The target is an MmcQ/YjbR family DNA-binding protein.

Target sequence: MNLEALREFCLALPHVTEELPFGPDALVFKVAGKMFLLTPLDEVKVQFNVKCDPEKAEELREKYADVKPGYHMNKKHWNTVYASGSIPNETLYTWVQDSYDLVVASLSKKQREEIQASR

Starting minibinder sequence: LSPGEEQAIRRRIKPHVGEIVRILRETYKELEEIAREYGAPPVVRLAIETVDLLLWRFMDYYDSLG

Structure prediction before any mutation:
């Protein structure tokens, strides 16, 4: 997986915005104003932070060498994933989708309805 | 506060919290450079740990503002 493929996958999800809220070296993807993915732009290896259920986050860190506690983020809820080729792209995209779904599930009923209506 | 007033306040605060996160990220990069030059003595380790905690807290706060 490369950065452009990751970006294209995120932007294909409903109501996603692409932003640089913390300066030029980290790309943030949001749904309804809430972050679901952060990827640094100044790293050689493609890596990204995603939201994850806390119990599953710990399980994934034990299972995959390329899954680490969220860099500079709440480590209970965020993992850092390194897309270095040992994890299949299908699995990486599933975790991106899972992060998006967790954030959408946390939104108000009105916000969720607005997202559904735009599909 | 009404829901509309609360949302307006959140929107005013959020960009300022984003700027704090930007500054903390830049500060952390400088601390990493200092650590490369001088190693990680207690003064450098404390600064790194402090800024990392602040980054976590302020990113969390930024996201909480919607």
């Amino acid at each position: 997986m490369n950065l452009e493929a990751l970006r294209e996958f995120c932007l294909a999800l409903p109501h996603v915005t692409e932003e640089l809220p913390f300066g030029p070296d980290a790309l943030v993807f949001k749904v309804a104003g809430k972050m679901f993915l952060l990827t640094p732009l100044d790293e050689v290896k493609v890596q990204f932070n995603v939201k994850c259920d806390p119990e599953k986050a710990e399980e994934l860190r034990e299972k995959y060498a390329d899954v680490k506690p969220g860099y500079h983020m709440n480590k209970k809820h965020w993992n850092t994933v390194y897309a270095s080729g040992s994890i299949p792209n299908e699995t990486l995209y599933t975790w991106v989708q899972d992060s998006y779904d967790l954030v959408v599930a946390s939104l108000s009923k009105k916000q969720r309805e607005e997202i559904q209506a735009s599909r | 506060l009404s829901p509309g007033e609360e949302q307006a306040i959140r929107r005013r605060i959020k960009p300022h919290v984003g700027e704090i996160v930007r500054i903390l990220r830049e500060t952390y990069k400088e601390l990493e450079e200092i650590a490369r030059e001088y190693g990680a003595p207690p003064v450098v380790r404390l600064a790194i740990e402090t800024v990392d905690l602040l980054l976590w807290r302020f990113m969390d706060y930024y996201d909480s503002l919607g």

All structures here, and all effects on binding, are computed rather than measured.

What happens when two of the starting binder's glycines gain side chains, in G18F+G66N?

Result: The variant is expected to be a far weaker binder, so the start remains the running best. Binder Gly18, in helix 1, only grazes target Pro21 and Phe22, and the terminal Gly66 brushes target Ala32 and Gly33. The variant cannot be placed reliably on the target. A ring at position 18 may not fit, but neither substitution is tested alone.

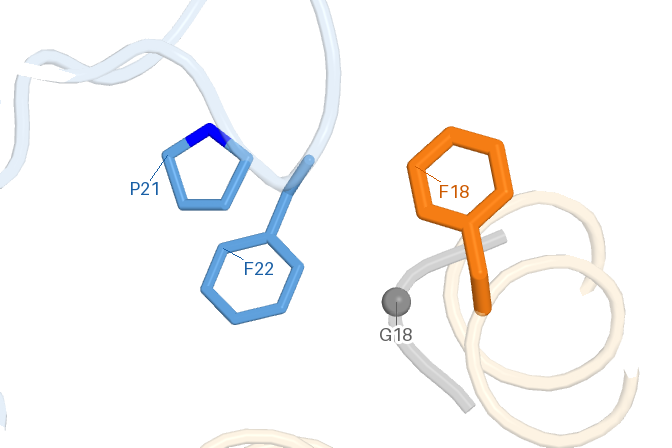
G18F is shown with the old side chain in gray, the new one in orange, and target Pro21 and Phe22 in blue. The close-ups each come from a single predicted structure, whose polar contacts are dashed; the description keeps to bonds found in a majority of the models.

How does R22Y+I48M, with one substitution in each helix, compare with the start?

Result: A stronger binder is expected, and both substitutions pass into the running best. Binder Arg22 lies against the target loop at Phe22 and Gly23; tyrosine keeps those contacts and reaches Pro24 too. A flat ring plausibly suits this loop better than a flexible, charged chain. Binder position 48 has no lasting target contact before or after, though an indirect contribution remains possible.

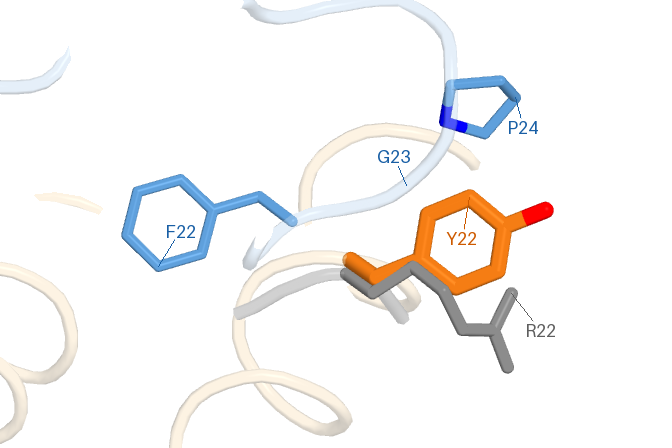
R22Y is shown beside target Phe22, Gly23 and Pro24.

What does D63F, near the end of helix 2, do?

Result: This design is expected to be a weaker binder and is set aside. Binder Asp63 touches target Lys34 and hydrogen-bonds to the Met35 backbone. Phenylalanine meets target Phe22, Val28, Lys30 and Met35, but its ring cannot form that bond. Other contacts shift both ways, with binder Tyr62 gaining a hydrogen bond while Lys14 and Asp60 lose theirs. The added packing apparently fails to repay the polar losses.

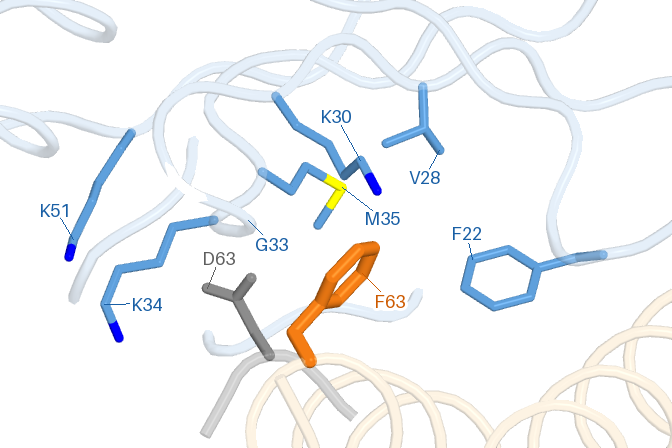
D63F is shown with target Phe22, Val28, Lys30, Lys34 and Met35.

How does the running best respond to D52M+D63A?

Result: The pair is expected to make a much weaker binder. In helix 2, binder Asp52 hydrogen-bonds to target His72, whereas methionine merely rests against it. Binder Ala63 gives up the aspartate's contacts with target Lys34 and Met35, and binder Trp56 loses its backbone bond to target His72. Removing polar anchors at separate sites probably loosens the helix, though the cost cannot be divided between them.

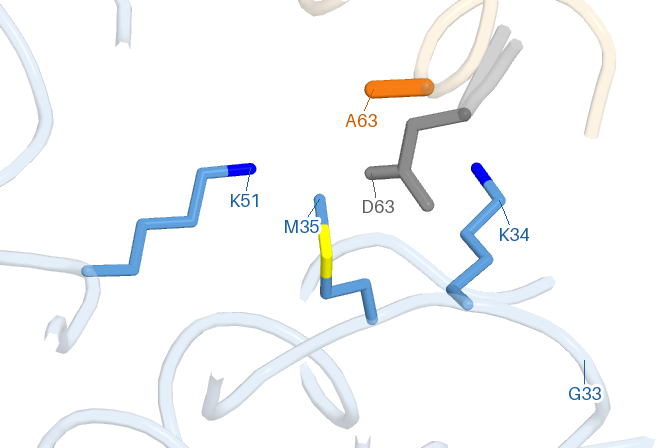
D63A is shown with target Gly33, Lys34, Met35 and Lys51.

What follows from placing asparagine in both helices, with Y22N+D60N?

Result: A weaker binder is expected. Binder Asn22 still touches target Phe22 but no longer covers Gly23 and Pro24. In helix 2, binder Asp60 hydrogen-bonds to target Asn74, while the neutral Asn60 finds no stable partner. The missing ring, the missing bond or both could be responsible.

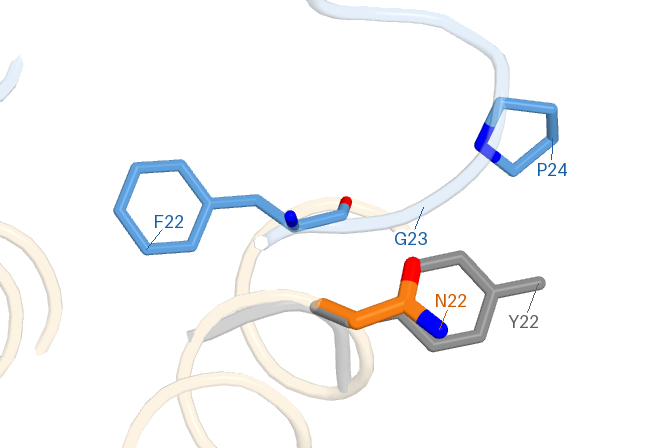
Y22N is shown against target Phe22, Gly23 and Pro24.

What if the step is Y22F+E32L, both in helix 1?

Result: The variant is expected to be about as strong a binder, and the running best stays. Phenylalanine keeps contact with target Phe22 and Gly23 but not Pro24. Leucine removes the hydrogen bond from binder Glu32 to target Tyr71. Unless the effects cancel, neither that bond nor the binder's Tyr22 hydroxyl seems to matter much.

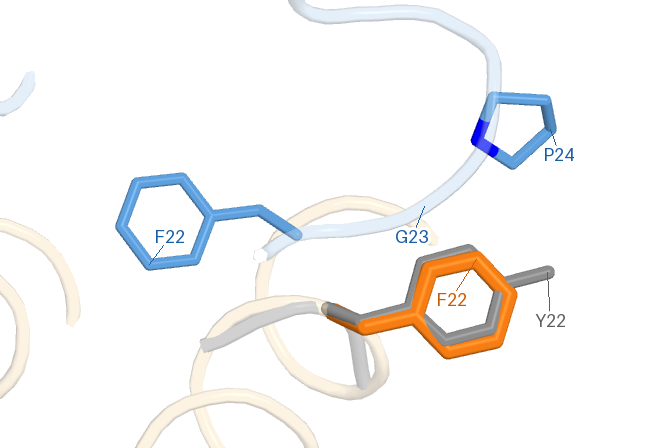
Y22F is shown with target Phe22, Gly23 and Pro24.

How do the neighbouring helix 2 substitutions M59L+D60E fare?

Result: Predicted binding is essentially unchanged, and neither is kept. Binder Met59 sits among target Phe22, Leu38 and Met73, a hydrophobic patch. Leucine retains Phe22 and Met73, and binder Glu60 preserves the hydrogen bond to target Asn74. Each replacement conserves the original chemistry, which likely explains the tolerance.

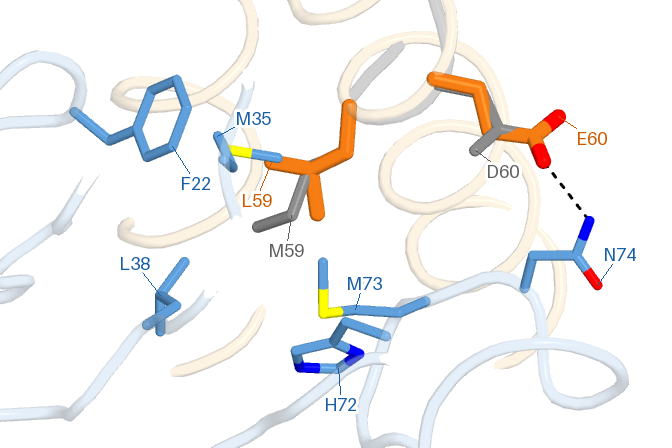
M59L+D60E is shown with target Phe22, Leu38, Met73 and Asn74.

What does M59E do on its own?

Result: It is expected to give a far weaker binder. Where methionine nestles against target Phe22, Leu38 and Met73, the glutamate variant yields no trustworthy bound structure. The two side chains are similar in length, so the likely cause is the cost of stripping water from a charge and burying it among nonpolar groups.

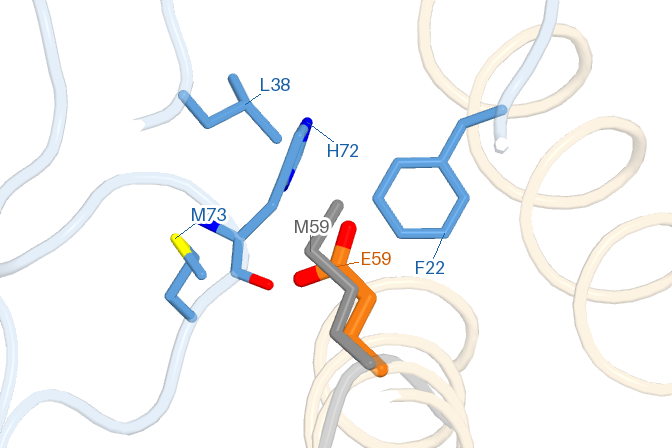
M59E, laid onto the earlier design's pose, is shown with target Phe22, Leu38, His72 and Met73.

What comes of adding one ring to helix 2 and removing another, in D52Y+Y62G?

Result: A much weaker binder is expected. In the running best, Tyr62 lies against target Pro21, Phe22, Lys30 and Met35 and hydrogen-bonds to Lys30. Glycine has no side chain for either job, and tyrosine at binder position 52 replaces a compact partner of target His72 with a bulky one. No dependable complex emerges, so both explanations remain inferences.

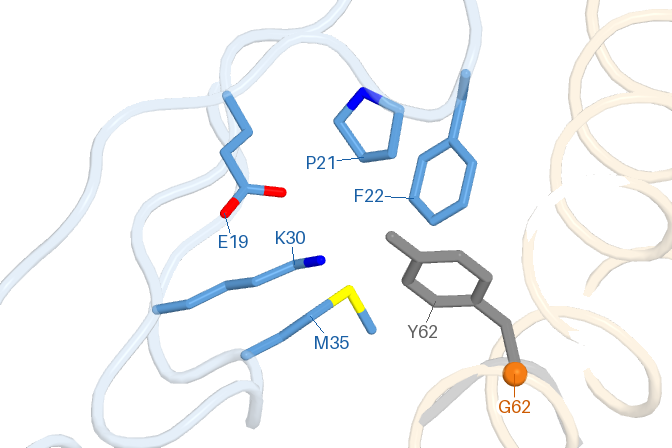
Y62G, laid onto the earlier design's pose, is shown with target Pro21, Phe22, Lys30 and Met35.

Where does replacing two acidic residues, through E26H+D52G, lead?

Result: This variant is expected to be a far weaker binder. Histidine removes a possible repulsion between binder Glu26, in helix 1, and target Asp25, but makes no lasting contact itself. Binder Gly52 hardly reaches target His72, and the aspartate's hydrogen bond is gone. Binder Trp56 trades its backbone bond with target His72 for other contacts, while binder Arg25 gains a salt bridge to target Asp25. The disturbed hold on His72 plausibly outweighs the gains.

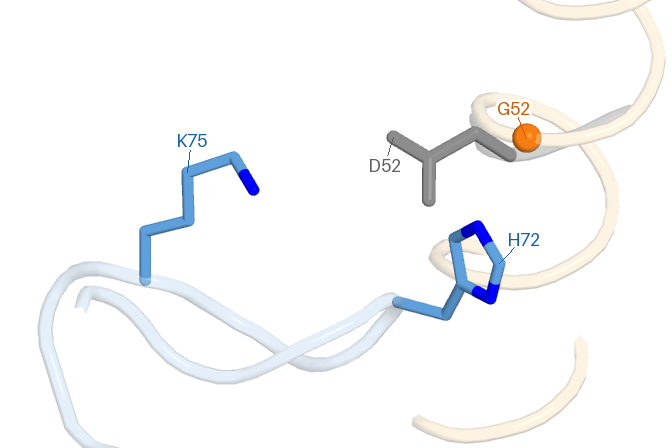
D52G is shown near target His72 and Lys75.

How does M59I compare with the running best?

Result: It is expected to be a stronger binder and becomes the running best. Isoleucine keeps target Phe22 and Met73 and exchanges Leu38 for Met35. Its branched, less flexible side chain may fit this patch more snugly. Leucine, tried alongside D60E, makes no contact with target Met35 and brings no predicted gain, suggesting that shape matters as well as hydrophobicity.

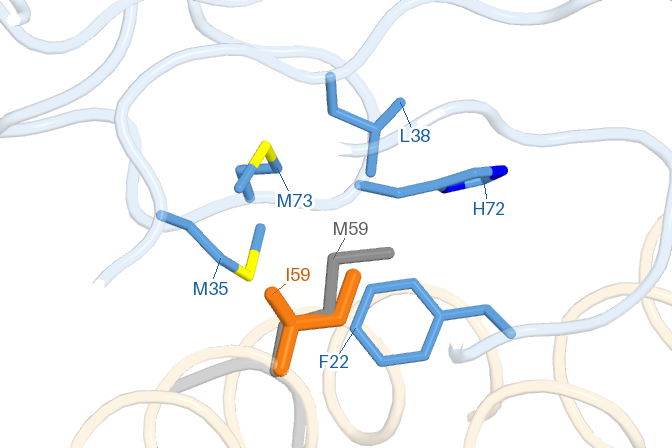
M59I is shown among target Phe22, Met35, Leu38 and Met73.

With binder Ile59 in place, what is the effect of E26I+D52L?

Result: The expectation is a far weaker binder, with no reliable placement on the target. Isoleucine removes the negative charge near target Asp25. Leucine is roughly the size of aspartate but cannot reproduce its hydrogen bond to target His72. This suggests that binder position 52 needs polarity, although position 26 may share the blame.

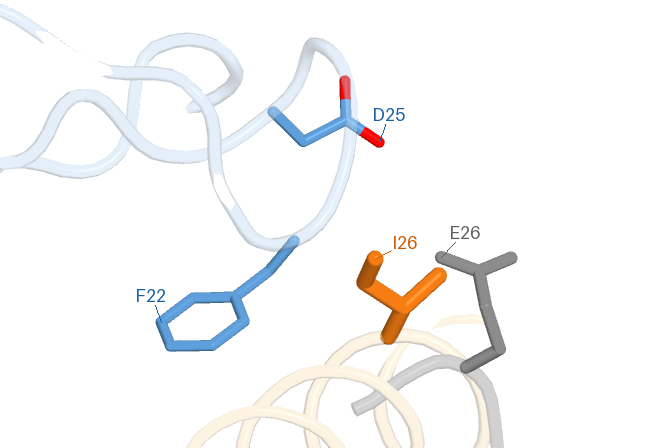
E26I is shown with target Phe22 and Asp25.

What happens with E32V alone?

Result: An about equally strong binder is expected, so Glu32 stays. Valine loses the glutamate's hydrogen bond to target Tyr71 and adds no persistent contact. As the step containing E32L suggests, this bond seems dispensable, perhaps because water satisfies both partners just as well.

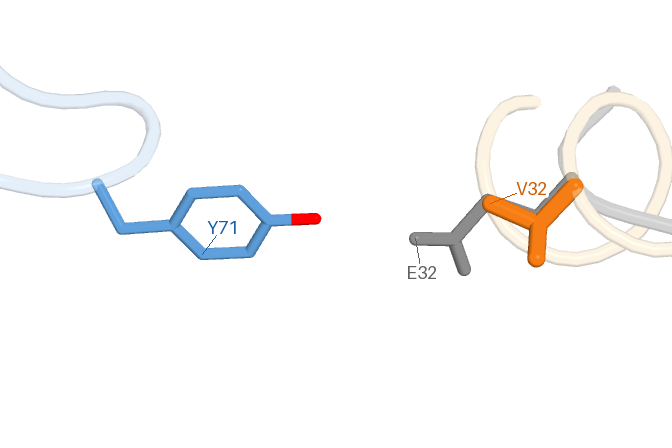
E32V is shown beside target Tyr71.

What about D52H+G66E?

Result: The design is expected to be a weaker binder. Like aspartate, binder His52 touches and hydrogen-bonds to target His72, while binder Glu66 settles against target Gly33 and Lys34, which glycine only skims. These contacts do not explain the decline.

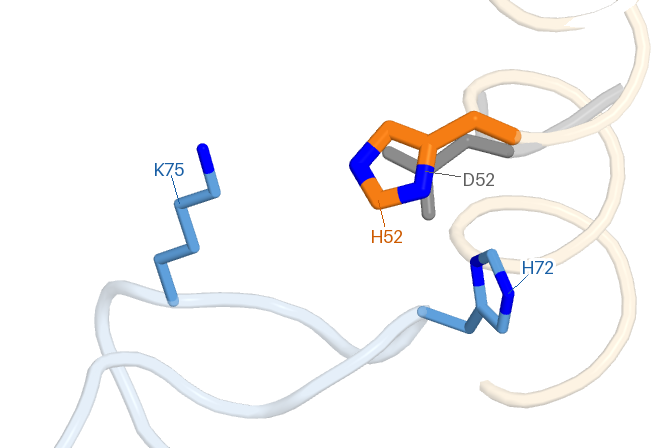
D52H is shown with target His72 and Lys75.

How does G66S, at the binder's last residue, turn out?

Result: The variant is expected to be a comparable binder and is not carried forward. Serine fits against target Gly33 and Lys34 more fully than glycine and hydrogen-bonds to the Gly33 backbone, but binder Asp63 stops packing against target Lys34. The changes may offset each other, or a bond from a mobile chain end may be worth little.

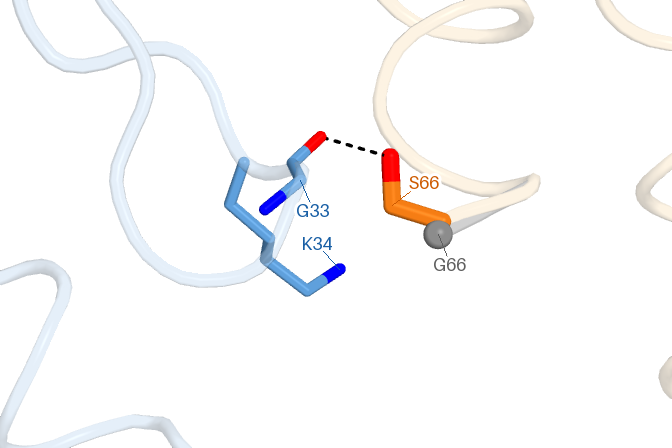
G66S is shown next to target Gly33 and Lys34.

What do two small hydroxyl side chains do, in G18S+G66T?

Result: Little change in binding is expected, and the running best stands. Where the glycines make only glancing contact, binder Ser18 and Thr66 hydrogen-bond to the backbones of target Pro21 and Gly33, respectively. However, binder Lys14 loses its own bond to Gly33, and binder Tyr22 leaves target Pro24. Contacts appear to be traded with no net benefit.

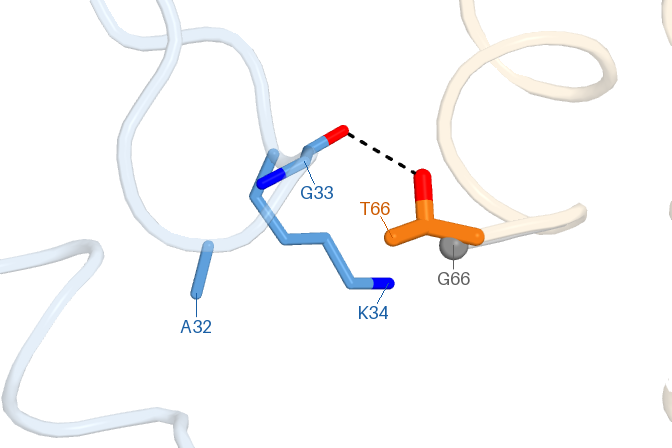
G66T is shown with target Ala32, Gly33 and Lys34.

The best design overall carries R22Y+I48M+M59I and is expected to be a far stronger binder than the start.

Final sequence: LSPGEEQAIRRRIKPHVGEIVYILRETYKELEEIAREYGAPPVVRLAMETVDLLLWRFIDYYDSLG

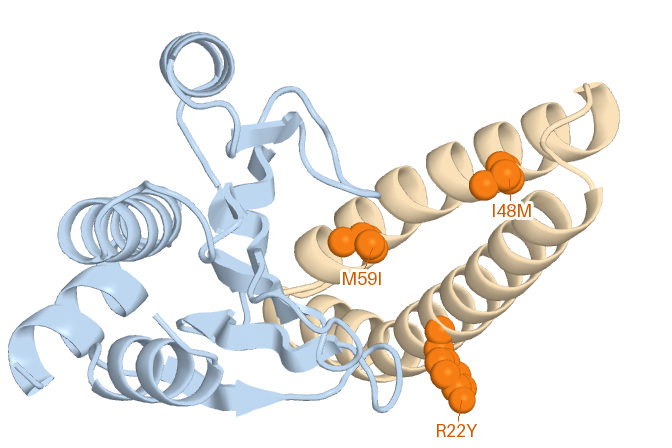
The whole final complex is shown with the target in pale blue, the binder in pale orange, and side chains that differ from the start as orange spheres.

For this target, the predictions favor hydrophobic packing around its Phe22, flanked by polar anchors. Binder position 59 does best with isoleucine, against target Phe22, Met35 and Met73. An aromatic ring is favored at binder position 22, and Tyr62 supplies both packing and a hydrogen bond to target Lys30. The favored anchors are binder Asp63, which in the final model bonds to the target's Met35 backbone and pairs with Lys51, and binder Asp52, which bonds to target His72. Every variant lacking Asp52 is predicted to bind more weakly, though each carries a second substitution. Binder Val21, Tyr28, Leu55 and Trp56 add packing, and Lys29 forms salt bridges with target Asp25 and Asp42, but none of these is varied.

The predictions argue against an acid at binder position 59 and phenylalanine at 63 and, less directly, against a bulky ring at 18 or removing the ring at 62. Keeping the hydrogen bond at position 32, or adding one at 66, is expected to make little difference.